Engineer: The target is a response regulator receiver protein from Cyanobacteriota, possibly a single domain of it.

Target sequence: MSRILIAEDEERIAAFIEKGLINNGFQVAIADNGEAALQMLEDDAFDLLLLDMQLPIKSGWIVLEKLQAQKKYIPIIIISAYFDAREVINKLPNQNIIDYVAKPFRFADLLMRIQNSLRLSNSYLAQI

Starting minibinder: SPIDYYPVPDPNGFGVLYQREPDESEEEFLRRILELAKQSGDPEAIREAREDLEEYLRRKRQQ

Structure prediction before any mutation:
């Protein structure tokens, strides 16, 4: 059972994603700011980080920078109203950002991207 | 602070996170959310959307 951390400060959005993921068999934790997200990643094992870049100014960037400095390479899906992949790659080339979801979104689209990301990570091992 | 995003669950498990449009007031958005919730057929979504609209209107009247 995969465990997902949601870093999102808007309670309606966090609850929406959490409910949908729990109903689809995931374990979920919520961090409502970047410091909480980093602490939870240190304290527990997670298979995926859903990171809202619209945390307080530069909070999403601060999370990415600190994970890079700690050499913590958890898979990351970015959720944001605006995202420039080129900017992130140029500033933080060693991060494991594997997908991006724009707001607004359909939950089914987010779920498909999460499942594809986790399936691909595990598909090699399942074939052995 | 104004509500800019609002989720509407779907009984078939395909909810949507909606965004308030730039030229849409918060009241207009909440009314649109209520109509989307009615179209979804989810009684809980309808109740929540109606309650949020009513609370917005109560707060606006106090100002």

Analyst: All the structures and effects here come from computation, and none is measured in an experiment.

Engineer: What does Y6D/G15W do to the starting design?

Analyst: Predicted affinity falls steeply, and no reliable complex emerges. In the baseline, binder Tyr6 on the first strand rests against target Arg12, and binder Gly15, in a loop, makes a main-chain hydrogen bond with target Phe107. Tryptophan may not fit where glycine does, but losing the tyrosine ring could also matter.

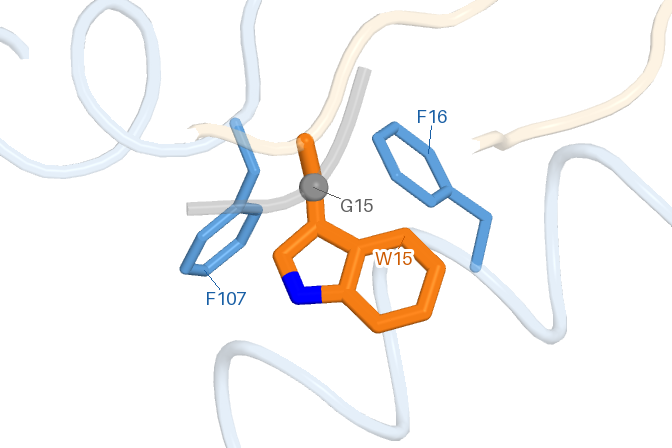
G15W is shown near target Phe16 and Phe107, with the old residue in gray, the new in orange and the target's in blue. Only one of the repeated predictions is pictured each time, with dashes for its possible hydrogen bonds; the text counts only contacts that most of the models share.

Engineer: And V16I/D52N?

Analyst: Predicted binding is about the same, so the baseline stays. On the binder's second strand, Ile16 leans on target Arg106 as valine does. On its second helix, Asn52 only grazes target Arg12, where aspartate forms a salt bridge. That charge pair appears dispensable here.

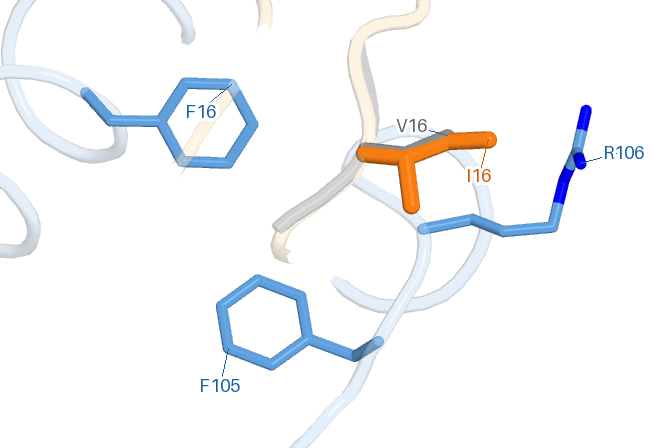
V16I is shown with target Phe16, Phe105 and Arg106.

Engineer: How does Y6K/L17M fare?

Analyst: It is a much poorer predicted binder. Binder Lys6 loses the tyrosine's contact with target Arg12, perhaps through charge repulsion. Binder Leu17, on the second strand, nestles against target Ile13, Phe16 and Phe105 and hydrogen-bonds to Phe105, backbone to backbone. Methionine keeps that bond but trades Phe16 for target Lys103 and Pro104. The binder shifts, and its new contacts, including a salt bridge from Asp42 to target Lys19, do not make up the loss.

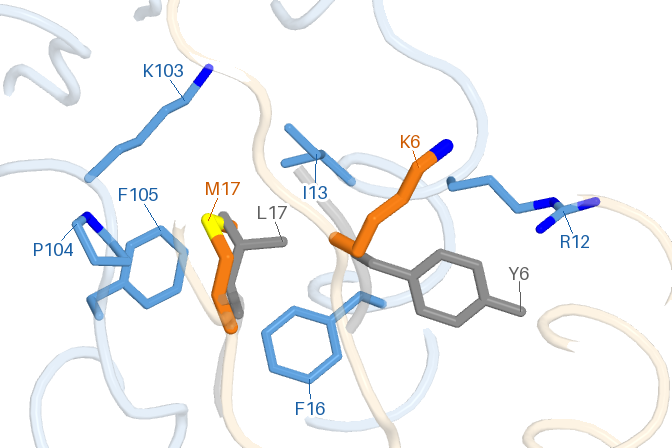
L17M and Y6K are shown with target Arg12, Ile13, Phe16 and Lys103 through Phe105.

Engineer: What about V16L/L17W?

Analyst: The pair is computed to be strongly unfavorable, with no trustworthy placement of the binder. Leucine is a modest change from binder Val16 beside target Arg106. Tryptophan is far bulkier than binder Leu17, so crowding against target Ile13, Phe16 and Phe105 is a plausible, unproven cause.

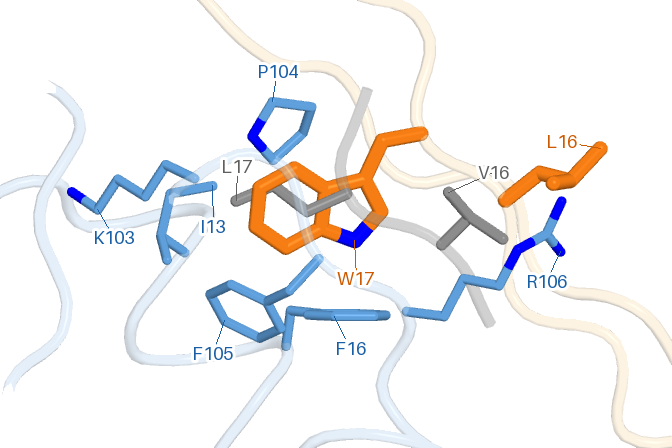
L17W and V16L are shown with target Ile13, Phe16, Phe105 and Arg106.

Engineer: What happens with P7F/L17Y?

Analyst: Predicted affinity drops sharply, and the docking becomes uncertain. Binder Pro7, on the first strand, lies against target Arg12 and Phe16, and binder Leu17 touches that same phenylalanine. Two aromatic rings may overfill a space that suits compact nonpolar side chains.

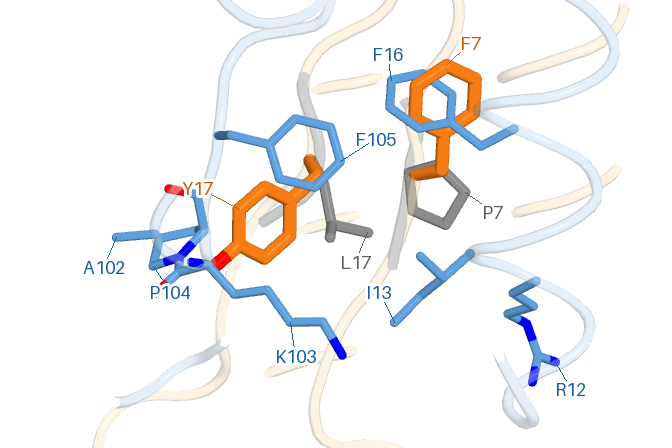
L17Y and P7F are laid onto the earlier design's pose, near target Arg12, Ile13, Phe16 and Phe105.

Engineer: What does Q19A do?

Analyst: It is predicted to boost binding, and it becomes the baseline. Binder residue 19, on the second strand, touches target Pro104 as either glutamine or alanine, so the contacts do not explain the gain. A methyl group may simply suit the nonpolar proline ring better than a flexible amide.

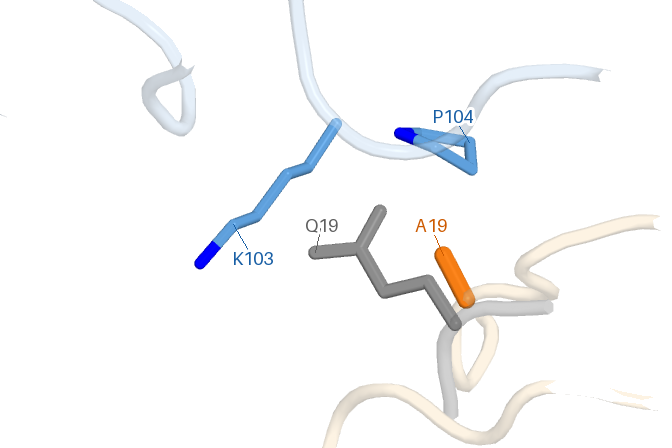
Q19A is shown with target Lys103 and Pro104.

Engineer: With Ala19 in place, how does P9K do?

Analyst: It is a poorer predicted binder. Binder Pro9, on the first strand, sits against target Phe16, whereas lysine finds no lasting partner. Binder Tyr5 gains a contact with target Ile13, but that does not seem to repay the lost nonpolar packing.

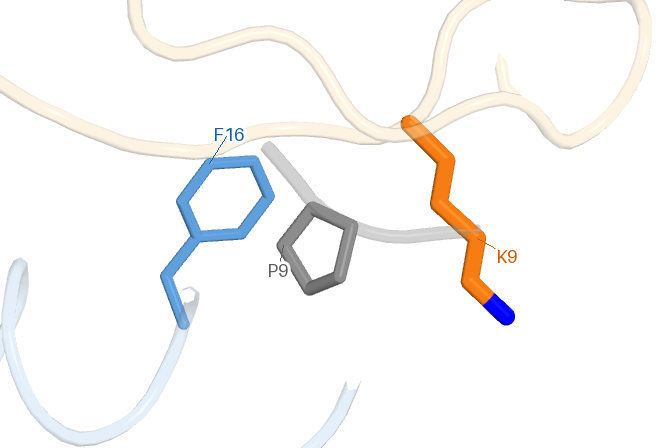
P9K is shown with target Phe16.

Engineer: And Y5E/L17Y?

Analyst: These replacements are predicted to diminish binding greatly, leaving no dependable model of the complex. In this baseline, binder Tyr5 on the first strand lies against target Ala81 and Lys103, and binder Leu17 meets target Ile13, Lys103 and Phe105. Glutamate might pair with the lysine, but it gives up a broad ring, while tyrosine may again be too large at 17.

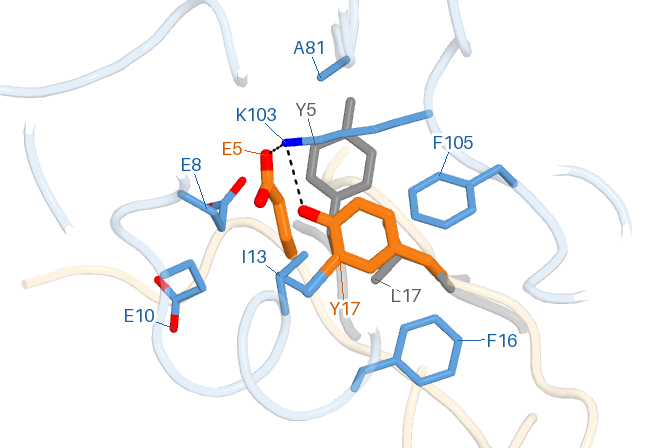
L17Y and Y5E are shown with target Glu10, Ile13, Ala81, Lys103 and Phe105.

Engineer: What about Y5N alone?

Analyst: Predicted affinity falls. Binder Asn5 leaves target Ala81 and Lys103, touching target Ile13 and hydrogen-bonding to target Glu10 instead. Binder Pro7 also loses target Arg12, and binder Ala19 loses target Pro104. I infer that nonpolar bulk at 5 helps seat both strands, which the new hydrogen bond cannot do.

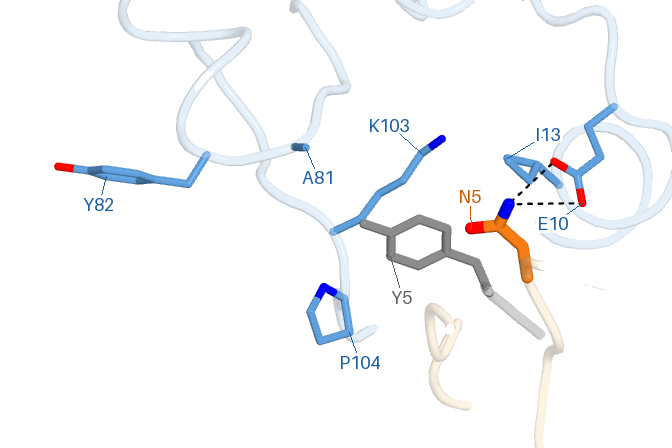
Y5N is shown with target Glu10, Ile13, Ala81 and Lys103.

Engineer: How does V16D/L17W come out?

Analyst: It is computed to be highly unfavorable, and the binder has no convincing position. Binder Val16 only brushes target Phe16, Phe105 and Arg106 in this baseline, so it has little packing to lose. Tryptophan in place of the well-packed binder Leu17 is the likelier problem, though aspartate also tends to weaken strands.

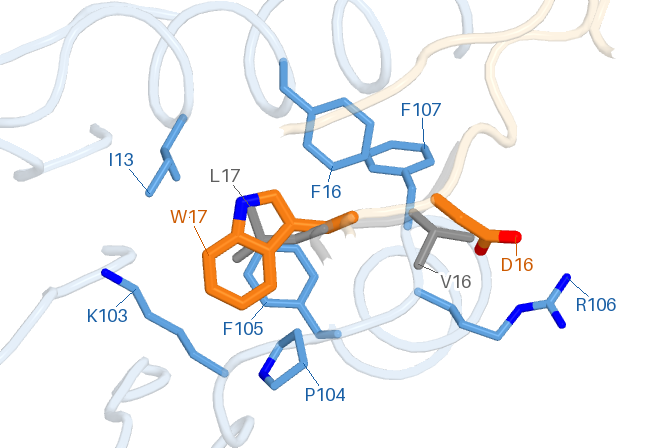
L17W and V16D are shown with target Ile13, Phe16, Phe105 and Arg106.

Engineer: What does P9K/D52A give?

Analyst: Predicted affinity is essentially unchanged, and the baseline stands. Binder Lys9 again loses target Phe16, binder Ala52 gives up the salt bridge to target Arg12, and binder Phe14 comes away from target Ala108. Since P9K alone is predicted to weaken binding, D52A may offset it, but the contacts do not show how.

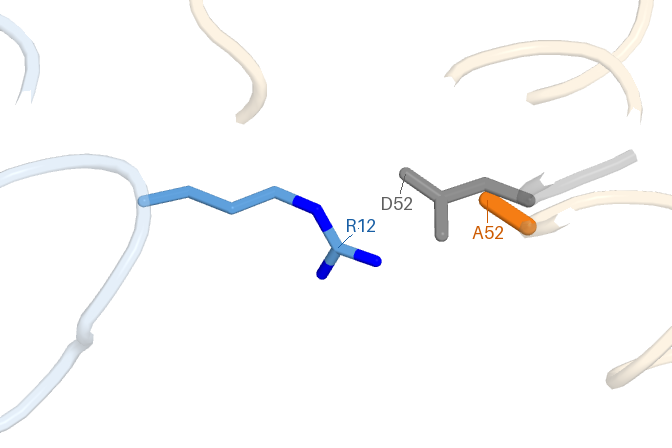
D52A is shown with target Arg12.

Engineer: And G15Y/V16A?

Analyst: That design is a far poorer predicted binder, with an unresolved binding mode. Alanine removes only light contacts at binder position 16, while tyrosine replaces the glycine that bonds to the backbone of target Phe107. As with G15W, a large ring may obstruct that close approach, although neither replacement appears alone.

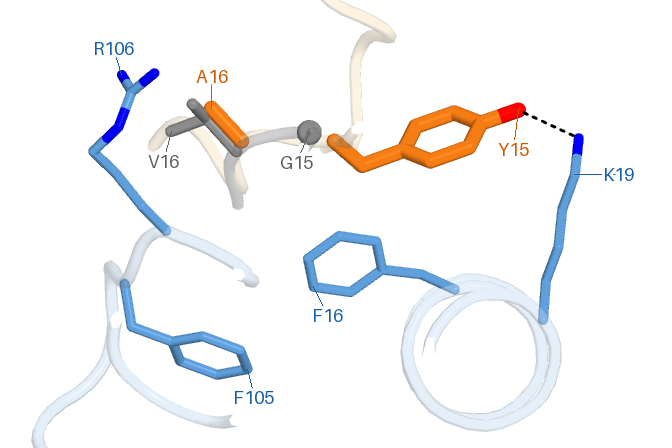
G15Y and V16A are shown with target Phe16, Lys19, Phe105 and Arg106.

Engineer: What is the effect of Y5L/Y6R?

Analyst: It is computed to be roughly neutral, so neither replacement is kept. Binder Leu5 holds on to target Lys103 and exchanges target Ala81 for Ile13, suggesting that an aliphatic side chain can serve here. Binder Arg6 puts a positive charge close to target Arg12, where tyrosine lay. New contacts from binder Ile3 to target Ala81 and from binder Glu48 to target Arg12 may compensate.

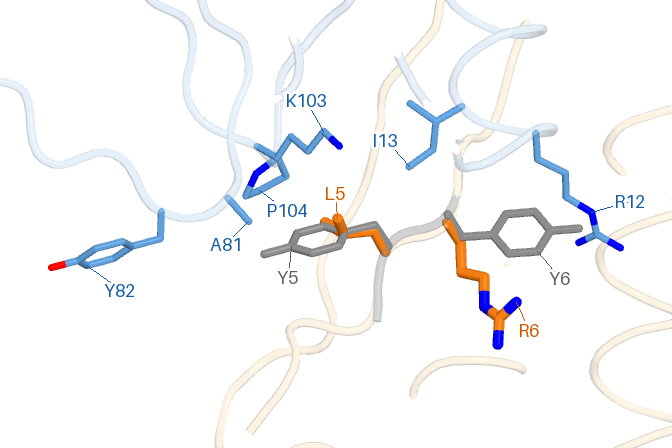
Y5L and Y6R are shown with target Arg12, Ile13, Ala81 and Lys103.

Engineer: How about I3V/L17A?

Analyst: Predicted affinity plunges, and no credible complex forms in the model. Binder Ile3, in a loop, hardly reaches target Arg12, so shortening it probably matters little. Alanine at binder position 17 removes most of the side chain that meets target Ile13, Lys103 and Phe105, presumably leaving a gap.

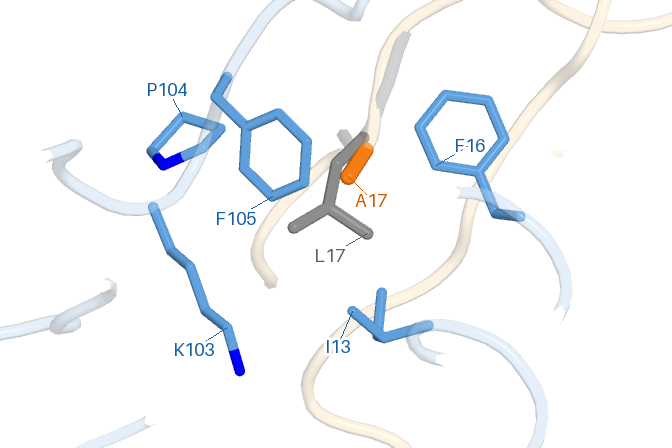
L17A is shown with target Ile13, Phe16, Lys103 and Phe105.

Engineer: What comes of V16T/Y18R?

Analyst: Predicted binding holds level, and the baseline is retained. Binder Thr16 settles against target Arg106 more fully than valine, and binder Tyr5 picks up target Ile13. Binder residue 18, also on the second strand, only skims target Pro104 as tyrosine or arginine. Both positions seem to tolerate polar side chains.

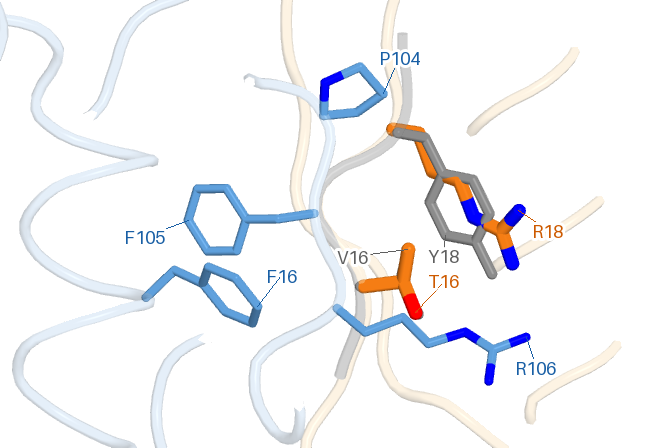
V16T and Y18R are shown with target Phe16, Pro104, Phe105 and Arg106.

Engineer: And L17D by itself?

Analyst: It is predicted to diminish binding severely. Binder Asp17 keeps the backbone bond to target Phe105 and touches target Pro104, but loses target Ile13 and Lys103. Binder Tyr5 gains target Pro104, binder Pro7 gains target Ile13, and binder Asp42 pairs with target Lys19, all without rescuing it. This replacement isolates position 17, and suggests that the backbone bond needs a well-fitting hydrophobic side chain alongside it.

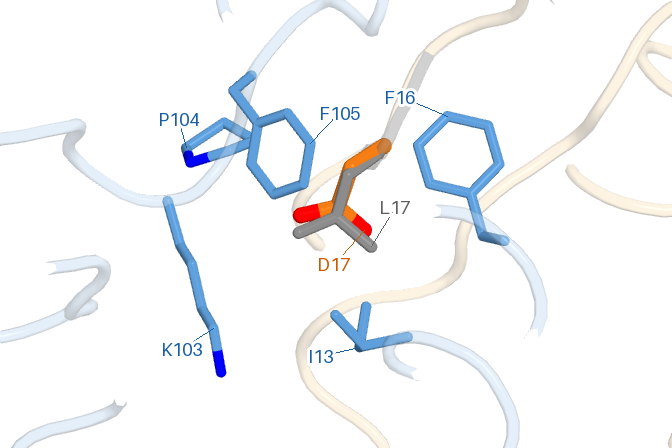
L17D is shown with target Ile13, Phe16 and Lys103 through Phe105.

Engineer: What does F14E/V16E do?

Analyst: Predicted affinity rises, and both replacements enter the baseline. At binder loop position 14, phenylalanine touches target Ala108, whereas glutamate lies against target Phe107. Binder Glu16 rests along target Arg106, which valine only brushes. Negative charge near that arginine may help, though no salt bridge appears and the credit cannot be divided between the two.

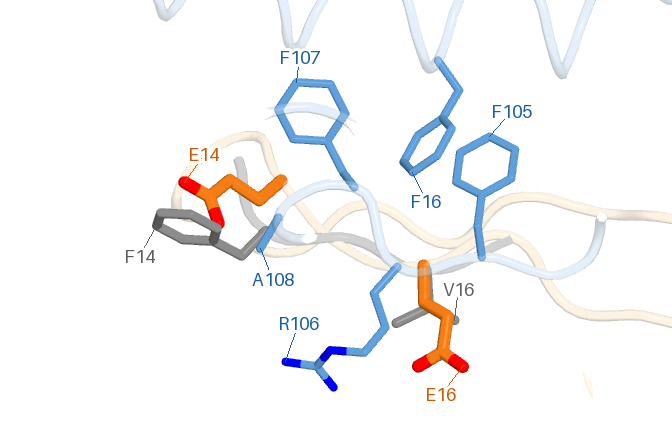
V16E and F14E are shown with target Phe105, Arg106, Phe107 and Ala108.

Engineer: How does P9Y/E48M compare with that?

Analyst: It is a better predicted binder, and the pair is carried forward. Binder Pro9 makes only glancing contact with target Phe16 in the preceding baseline. Tyrosine lies against target Phe16 and Lys19 and hydrogen-bonds to the Phe16 backbone. Elsewhere, binder Tyr5 gains target Ile13, the backbone of binder Asn12 bonds to target Asn23, and binder Glu14 bonds to target Asn24. Binder residue 48, on the second helix, has no persistent target contact before or after. That points toward the tyrosine, but no design separates the two.

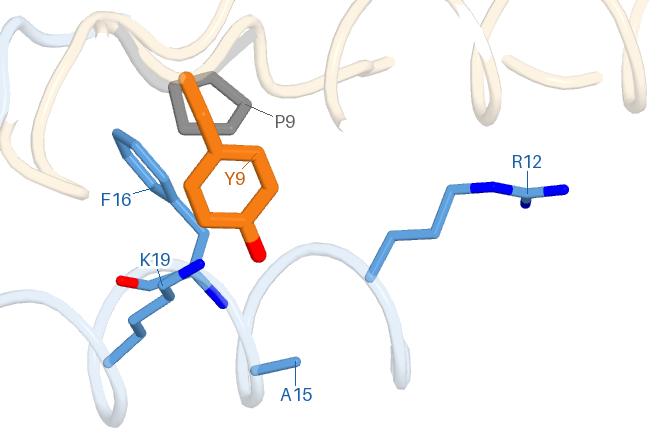
P9Y is shown with target Arg12, Ala15, Phe16 and Lys19.

Engineer: And Y5D/Y6F?

Analyst: The combination is computed to be very unfavorable, and the binder's placement is unreliable. Phenylalanine preserves the ring that binder Tyr6 sets against target Arg12. Aspartate removes the ring that binder Tyr5 sets against target Ile13 and Lys103. Given the Y5N result, I suspect position 5, though the lost hydroxyl at 6 may contribute.

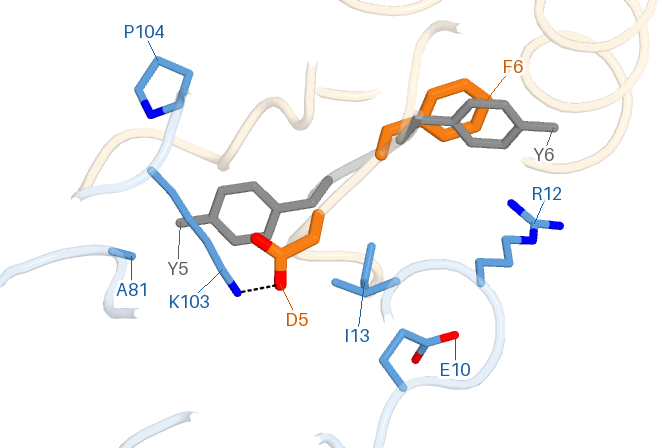
Y5D and Y6F are shown with target Glu10, Arg12, Ile13 and Lys103.

Engineer: Which design is best overall?

Analyst: The one carrying P9Y/F14E/V16E/Q19A/E48M. It is a far better predicted binder than the start, and its interface is modelled with confidence.

Final sequence: SPIDYYPVYDPNGEGELYAREPDESEEEFLRRILELAKQSGDPEAIRMAREDLEEYLRRKRQQ

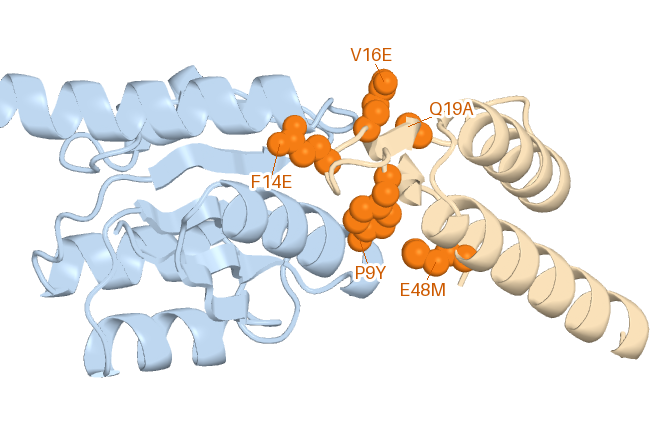
The whole final complex shows the target in pale blue, the binder in pale orange and the side chains that differ from the start as orange spheres.

Engineer: What does this target want from a binder?

Analyst: The predictions favor two strands covering target Ile13, Phe16 and Lys103 through Phe107, with backbone bonds from binder Leu17 to target Phe105 and from binder Gly15 to target Phe107. Leucine at 17 looks central, since every design that replaces it fares far worse. Binder position 5 favors a sizeable hydrophobic side chain, tyrosine or perhaps leucine, against target Ile13 and Lys103. Binder Tyr6 and Pro7 cover target Arg12, with the proline also reaching Phe16.

Around that core, the predictions favor alanine at binder position 19, tyrosine at 9 together with methionine at 48, and glutamates at 14 and 16 as a pair. Binder position 18 seems permissive, and the salt bridge from binder Asp52 looks optional.

In the binder, they argue against short polar or acidic residues at 5 and charge at 17. With less certainty, because those replacements come in pairs, they also disfavor large rings at 7, 15 and 17, and alanine at 17.